# Substitutions in a minibinder against a Streptomyces flavin reductase family protein

The target is a flavin reductase family protein, or possibly one domain of it, from an unclassified Streptomyces. Its binding site combines helices, strands and loops, and is rich in arginine. The binder has 80 residues. All structures and outcomes here are computational predictions, and no binding has been measured.

Target sequence: MAASAHSTEAASDEDFRAAMAHLPTFVTVITTMSEQGPVGCTANALLSLSAQPPSLLVSLAQTSRTAGHIRRSGAFVVNALAQGQEELCRHFSAGDAKTRFDSVAHTLRHGQPVLTGAAVTVMCAVESVQPVRDHLLFVGRVLSSAYDEERQPVVYHGHRLLPVPTVQTAGL

Starting binder: MKSEYDLFDFDELRSMTKEELRKFLREKLEEYRKEFPGSILFAVFTDEQFEEHIQYLVKNPDDDDVFDYIQDFFWNLKYL

Folding the sequences together gives this model.
Amino acid sequence: MAASAHSTEAASDEDFRAAMAHLPTFVTVITTMSEQGPVGCTANALLSLSAQPPSLLVSLAQTSRTAGHIRRSGAFVVNALAQGQEELCRHFSAGDAKTRFDSVAHTLRHGQPVLTGAAVTVMCAVESVQPVRDHLLFVGRVLSSAYDEERQPVVYHGHRLLPVPTVQTAGL
Amino acid sequence: MKSEYDLFDFDELRSMTKEELRKFLREKLEEYRKEFPGSILFAVFTDEQFEEHIQYLVKNPDDDDVFDYIQDFFWNLKYL
């Protein structure tokens, strides 16, 4: 903005955003149930927090309509998109809308929408929510998790959505 | 607190005609394209799909939620 025309020290917002665009990220849709039906949004800020108990963290904008619905419902599902689901990335990144799920295959598990065909599905109860700057950090206690070895997860890297190989060859 | 992070003044948006709002959103999209070129949205939307979405957002200005949808969309351009 205009307050400092020449910043010559710490990393600029632009430099930081450029660096983050080069880090591969998850491509997920976070879903929950609202009073008016299922809702969801594309998200790429997820991490595994603990295994005992199984828990994860999701970061969503404080202004996100889906984040507001998650706070009210107390639950959410992480749906890691698979190869062939790239259109869902676009669909859920266009904002939350009342008719979003009319054309989206899903089921309900514990009353929450689970996207059909996702590579990984993690169902969570909200354990805590912490506002940090312009985001809400949701700690989710994992209620169930599932994956499909036949579905290649998708990552975002270098301005492209890219599939990754299936994990069946890991032999671990 | 919520108003601290709003991207837009909703009263200003509400005061616009449909054509004014369409022009405003097109101009904002081009501004965000220059400022946030790494956004996932630029990898998954074609130019036609962006225009179609702007038309959708402008078509129903009396929907109480439309300005929240506009804000979610531009927030995603900024942060995804």

The binder's third and fourth helices face target C89 through A94, and its fifth runs past target R65. Each variant is built on the running best, initially the starting binder, and compared with it.

## The arginine flanks and the outer loops

The first variant combines D to E at position 6, F to L at 36, Q to M at 49 and D to S at 68. D6 grazes target T63, F36 rests on target R17, Q49 lies against target R90, and D68 forms a salt bridge with target R65. The predicted effect is strongly negative. L36 and M49 keep their partners, but S68 cannot form the bridge, and binder Y79 loses target D134 and H135. These losses may contribute.

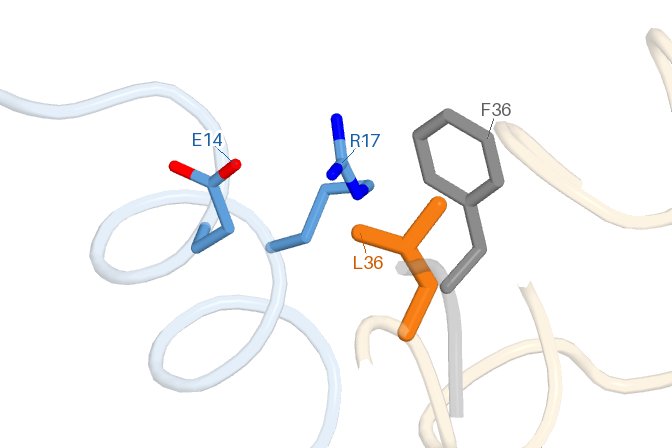
F to L at position 36 near target E14 and R17, with the old side chain gray, the new one orange and target residues blue. Here and below, any dashes link polar atoms that lie close in one sampled model; a bond that most other predictions lack is treated as absent in the text.

Next come A to L at position 43, which brushes target Y156 and H159, and Q to W at 49, beside target R90. The predicted effect is again strongly negative. The complex cannot be modelled reliably, so crowding by the larger side chains is only a conjecture.

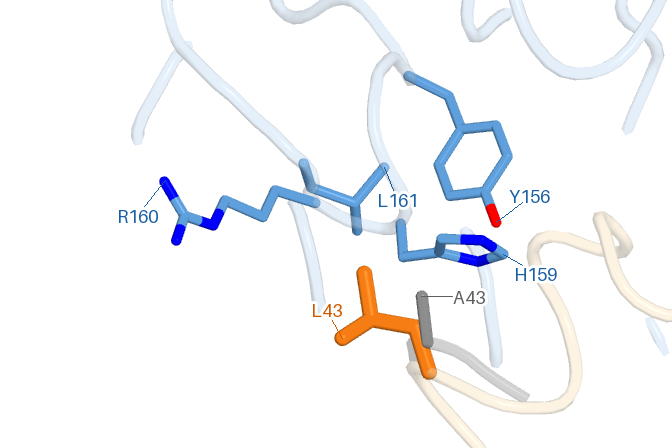
A to L at position 43, with target Y156, H159, R160 and L161.

Another variant carries Y to N at position 5, L to R at 41, W to M at 75 and N to T at 76. Y5 lies against target Q62, R133 and D134, and W75 against target A61 and D134. L41 touches target S93, whose backbone hydrogen-bonds to N76. A large negative effect is predicted, with no dependable binding geometry. Giving up aromatic surface and replacing a leucine with a charge are both possible causes.

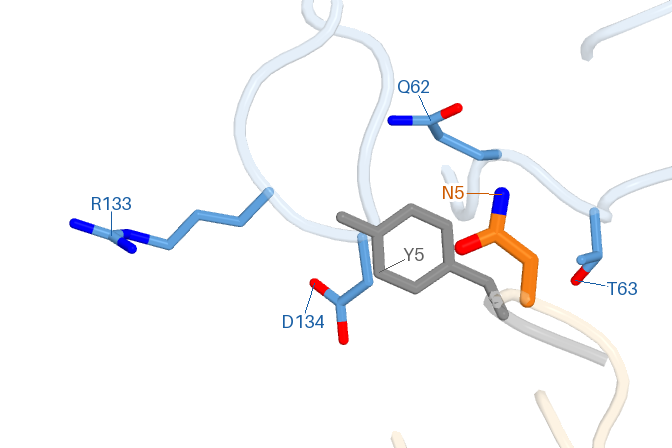
Y to N at position 5, laid onto the earlier design's pose, with target Q62, R133 and D134.

The following variant has Y to F at position 5, H to E at 53, Y to N at 69 and W to A at 75. Y5 and H53 hydrogen-bond to the backbones of target R133 and A94, respectively. Y69 covers target R65, D96 and A97, and W75 meets target A61 and D134. The predicted effect is positive, and this becomes the running best. F5 keeps the ring contacts without the hydrogen bond, E53 bonds to the target G95 backbone, and N69 bonds to target R65. The salt bridging to that arginine passes from binder D65 and D68 to D72. Smaller residues at 69 and 75 may let the fifth helix settle differently, although no substitution is isolated.

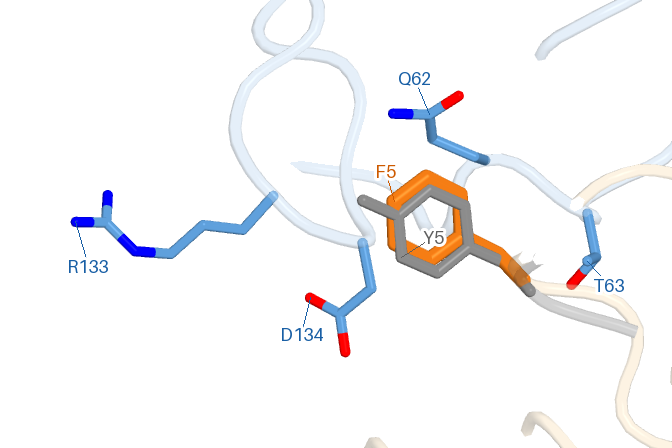
Y to F at position 5, with target Q62, T63, R133 and D134.

## The fifth helix and the central patch

E to K at position 53 is combined with D to R at 65, D to E at 72 and L to N at 80. E53 contacts target A94 and G95, D65 skims target R65 and K98, D72 pairs with target R65, and L80 rests on target T42 and A43. The effect is predicted to be strongly negative. E72 bridges target R65 and R100, but the binder's new arginine sits near target K98, and N80 lacks the leucine's packing. Charge repulsion and lost nonpolar contact are plausible costs.

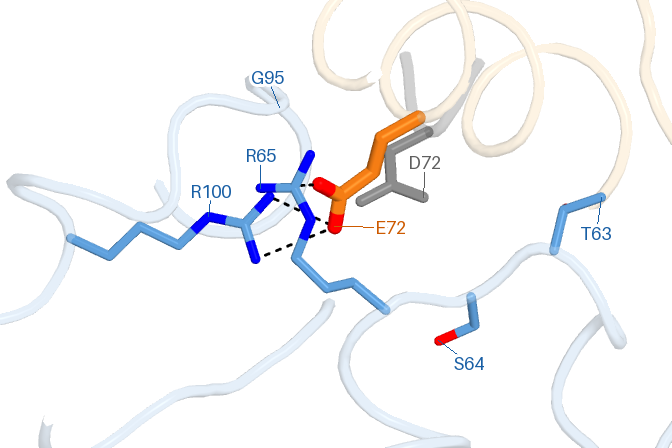
D to E at position 72, with target R65, G95 and R100.

A further variant makes D to E at position 6, I to Q at 40, F to M at 45 and F to W at 73. D6 grazes target T63, I40 sits against target N44 and Y156, F45 touches target R90, and both phenylalanines meet target A94. The predicted effect is large and negative, and the binder's placement becomes uncertain. The central hydrophobic cluster may not tolerate this change in polarity and shape.

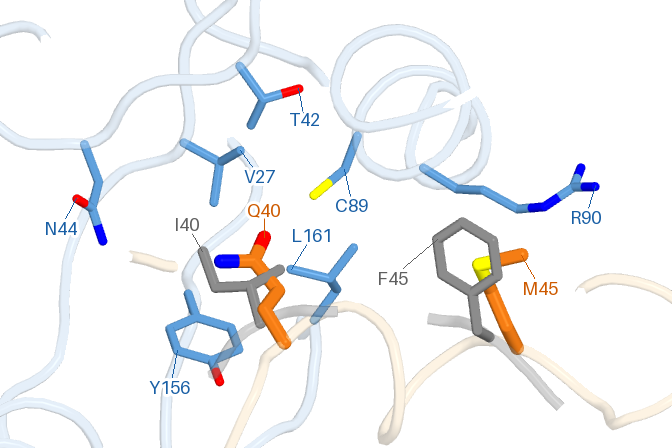
I to Q at position 40 and F to M at 45, with target N44, C89, R90 and Y156.

The next substitutions are P to S at position 37, A to E at 43, Y to R at 56 and A to K at 75. The P37 backbone bonds to target H159, A43 lies just within reach of target Y156, and Y56 covers target G95 and D96. A75 brushes target T63. Their predicted effect is strongly negative. E43 and K75 add contacts, but S37 loses the hydrogen bond and R56 hardly reaches the target loop, which may outweigh the gains.

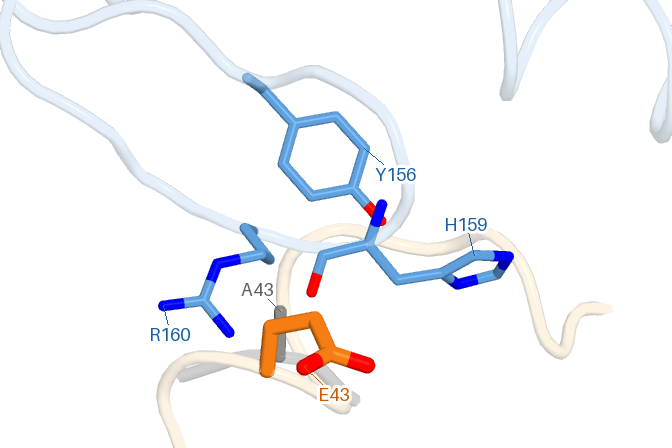
A to E at position 43, with target Y156, H159 and R160.

E to K at position 35 and F to Y at 36, both contacting target R17, accompany D to Y at 68 and D to E at 72, both contacting target R65. Here the predicted effect is positive, and the variant replaces the running best. The contacts with target R17 persist. Y68 lies against target R65, while E72 keeps the salt bridge and adds packing and a hydrogen bond to that residue's backbone. A ring and a longer acid may enclose the arginine better, though E72 also appeared in a poorer variant and cannot take sole credit.

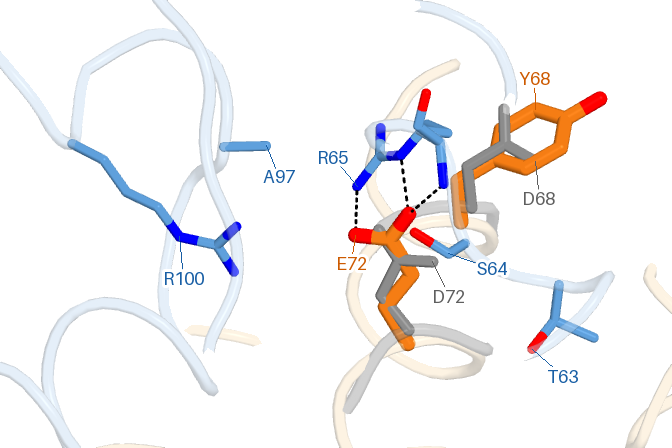
D to E at position 72 and D to Y at 68, with target T63, S64 and R65.

## The N-terminal loop and the third helix

One variant brings together F to W at position 5, L to F at 41, Q to T at 71 and N to M at 76. F5 spans target Q62, R133 and D134, Q71 touches target T63, and L41 and N76 meet target S93. A strongly negative effect is predicted. W5 bonds to the target R133 backbone but leaves Q62, and M76 loses the hydrogen bond to target S93. F41 reaches target T42 and C89 while its neighbours I40 and A43 lose contacts, suggesting that its bulk shifts the helix.

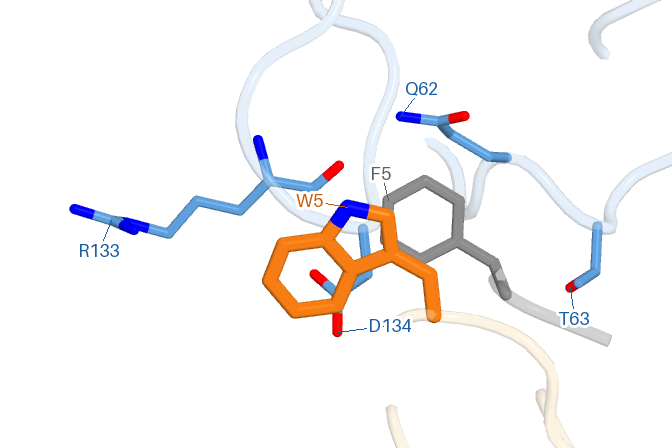
F to W at position 5, with target Q62, R133 and D134.

K to R at position 35 is tested with A to L at 43, V to L at 44 and F to L at 45. The K35 backbone bonds to target R17, A43 touches target Y156, V44 nestles among target C89, R90 and L161, and F45 spans target R90 and A94. The predicted effect is negative and large. R35 pairs with target D13 instead, L43 extends to target R160 and L161, and L45 loses target A94. Binder P37, I40 and L41 also lose contacts, as if the larger residues at 43 and 44 wedge the helix outward.

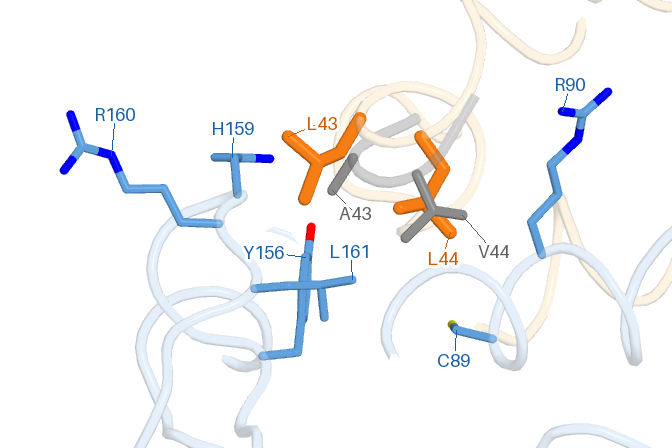
A to L at position 43 and V to L at 44, with target C89, R90, Y156 and L161.

M to G at position 1 and D to E at 6 alter residues with no persistent target partner. The predicted effect is essentially neutral, and the running best is retained. Neither new residue engages the target, which suggests that E6 was not the main problem in the earlier variants containing it.

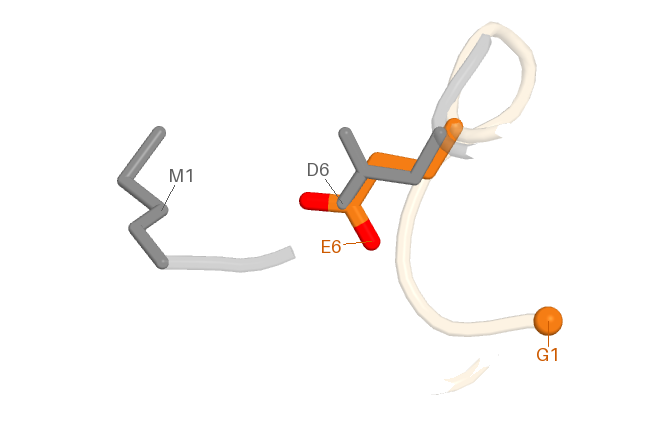
D to E at position 6 and M to G at 1, with no target residue close enough to draw.

F to M at position 5 comes with L to V at 41, F to A at 45 and Y to L at 56. F5 covers target Q62, R133 and D134, L41 meets target S93, F45 spans target R90 and A94, and Y56 lies on target G95 and D96, hydrogen-bonding to the latter. The prediction is a large negative effect. M5 loses target R133, V41 scarcely reaches target S93, A45 loses target A94, and L56 leaves the interface. The replacements probably supply too little surface.

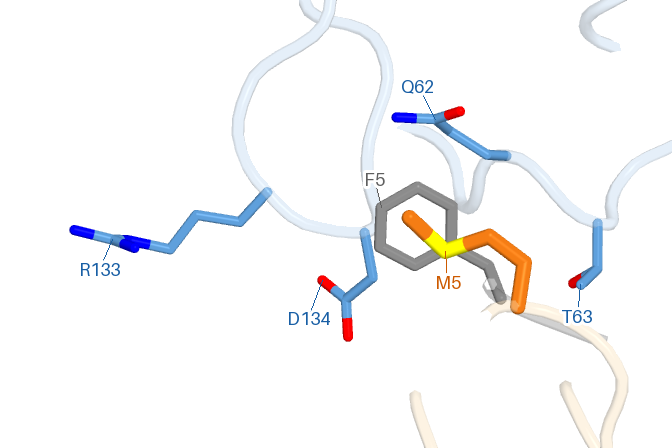
F to M at position 5, with target Q62, R133 and D134.

Next are K to E at position 23, I to L at 40, Y to D at 68 and Q to N at 71. K23 has no lasting target contact, I40 touches target N44 and Y156, Y68 target R65, and Q71 target T63. The predicted effect is negative. L40 trades target N44 for C89 and L161, D68 meets target R65 without a salt bridge, and N71 only grazes target T63. Reduced cover from the fifth helix may contribute, as may binder D65 approaching the like-charged target D96.

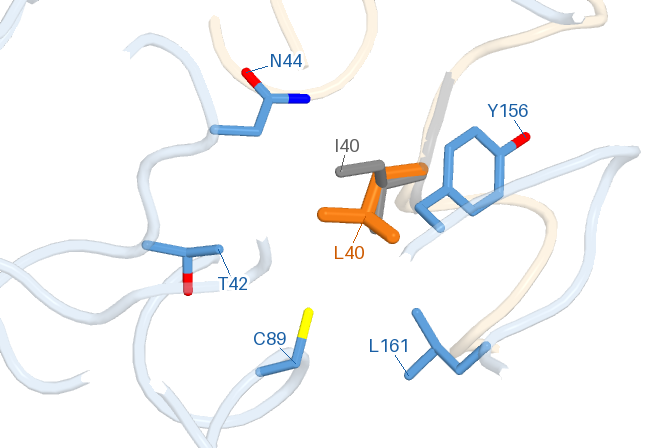
I to L at position 40, with target N44, C89, Y156 and L161.

## The loops around target H159 and G95

G to D at position 38 is paired with P to K at 61. G38 bonds through its backbone to target Y156, whereas P61 does not engage the target. The predicted effect is positive, and both substitutions pass into the running best. D38 keeps that bond, rests against target A21 and H159, and hydrogen-bonds to the histidine, although binder P37 and A43 lose contacts. K61 stays clear of the target, so D38 is the likelier contributor, but the two are not separated.

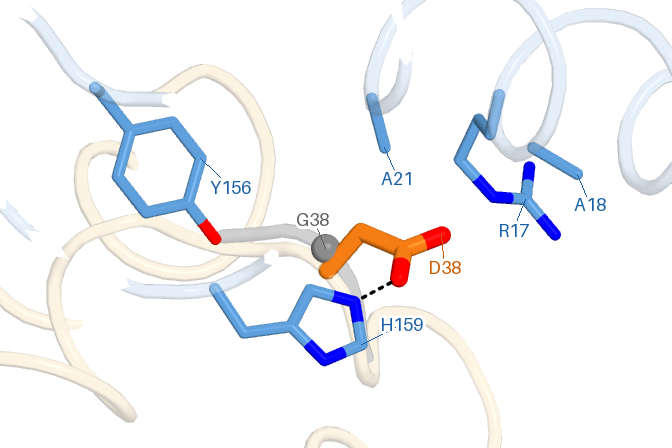
G to D at position 38, with target A21, Y156 and H159.

Another pair is E to Y at position 53 and Q to E at 71. E53 touches target A94 and bonds to the backbone of target G95, while Q71 rests on target T63. The effect is predicted to be strongly negative, and no credible arrangement of the complex emerges. A tyrosine may be too large beside this loop, but there are no contacts to confirm it.

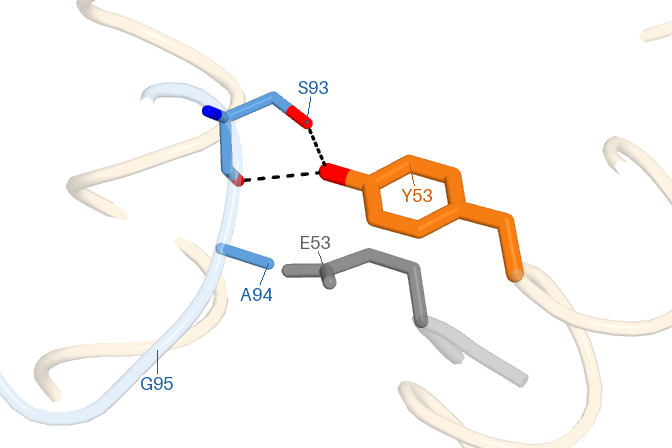
E to Y at position 53, with target S93, A94 and G95.

D to L at position 38 joins F to W at 45 and Y to F at both 56 and 79. D38 hydrogen-bonds to target H159 and Y79 to target D134. F45 lies on target R90 and A94, and Y56 on target G95 and D96. A negative effect is predicted. Packing survives, L38 reaches target A18, and W45 bonds to target S93. However, the hydrogen bonds to target H159 and D134 disappear, as does that from the binder's L80 backbone to target N44. Added nonpolar contact apparently fails to compensate.

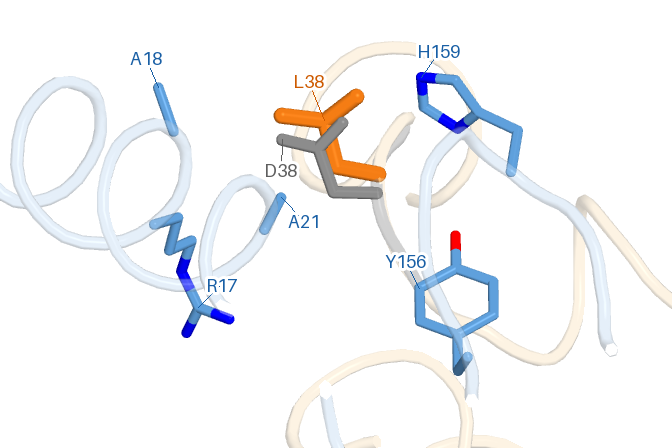
D to L at position 38, with target A18, A21, Y156 and H159.

## The surroundings of target R65

K to R at position 35 appears with Y to I at 56, Y to V at 68 and E to L at 72. K35 bonds to target R17, Y56 covers target G95 and D96, and Y68 and E72 flank target R65. The predicted effect is strongly negative. R35 and I56 disengage, and V68 still touches target R65, but L72 meets only target S64. Losing the salt bridge and the ring at 56 offers a likely explanation.

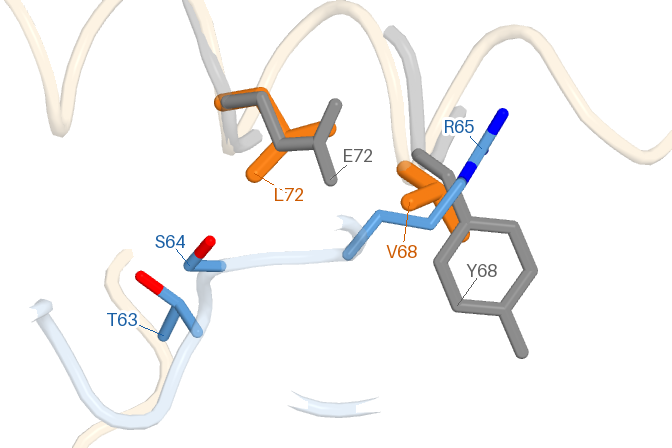
E to L at position 72 and Y to V at 68, with target T63, S64 and R65.

D to E at position 65 is combined with N to G at 76. D65 forms a salt bridge with target K98, and N76 bonds to the backbone of target S93. The predicted effect is about neutral, so neither is carried forward. E65 pairs with target R65 instead, and G76 makes no lasting contact. The asparagine's bond may be dispensable, or the new pairing may offset its loss.

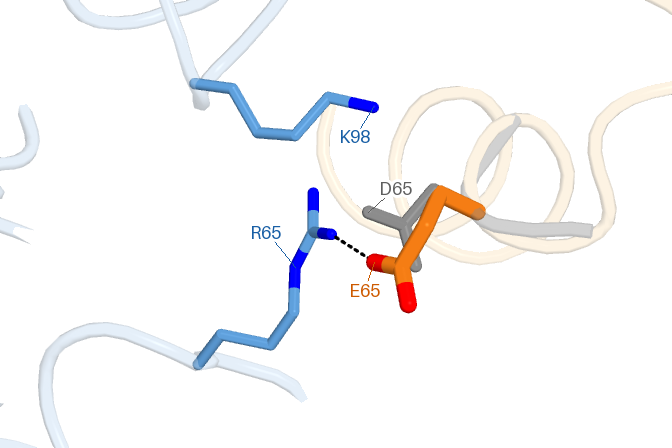
D to E at position 65, with target R65 and K98.

## The interface as a whole

The best design overall is the variant that introduced D38 and K61. It also inherits F5, K35, Y36, E53, Y68, N69, E72 and A75. Its predicted advantage over the start is large, and its interface is modelled with confidence.

Final binder: MKSEFDLFDFDELRSMTKEELRKFLREKLEEYRKKYPDSILFAVFTDEQFEEEIQYLVKNKDDDDVFYNIQEFFANLKYL

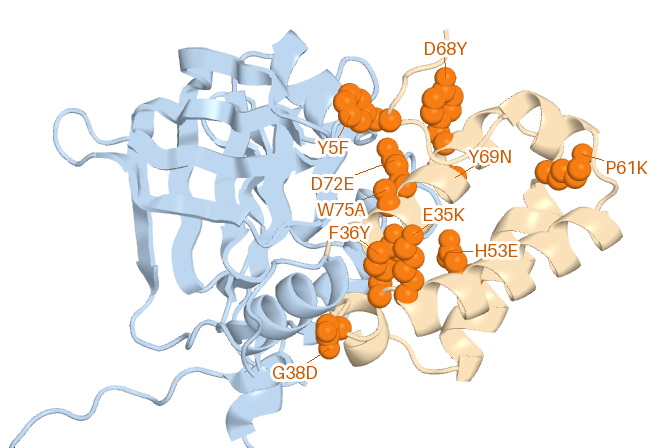
The final complex, with the target pale blue, the binder pale orange and side chains that differ from the start as orange spheres.

Because substitutions come in groups, preferences at single positions remain inferences. The predictions favor a closely fitted hydrophobic centre, with binder I40, L41, V44, F45 and F73 against target Y156, L161 and the stretch from C89 to A94, and a small residue at 43. They favor aromatic rings at binder position 5 beside target R133, at 36 on target R17 and at 56 over target G95 and D96.

Around this centre, the predictions favor specific polar partners. Binder Y68, N69 and E72 surround target R65, D38 bonds to target H159, E53 to the target G95 backbone, and Y79 to target D134, while L80 rests on target T42 and A43. Changes to avoid include added bulk or polarity in the third helix, removal of the rings at 5 and 56, loss of the acid at 72, and positive charge near target K98.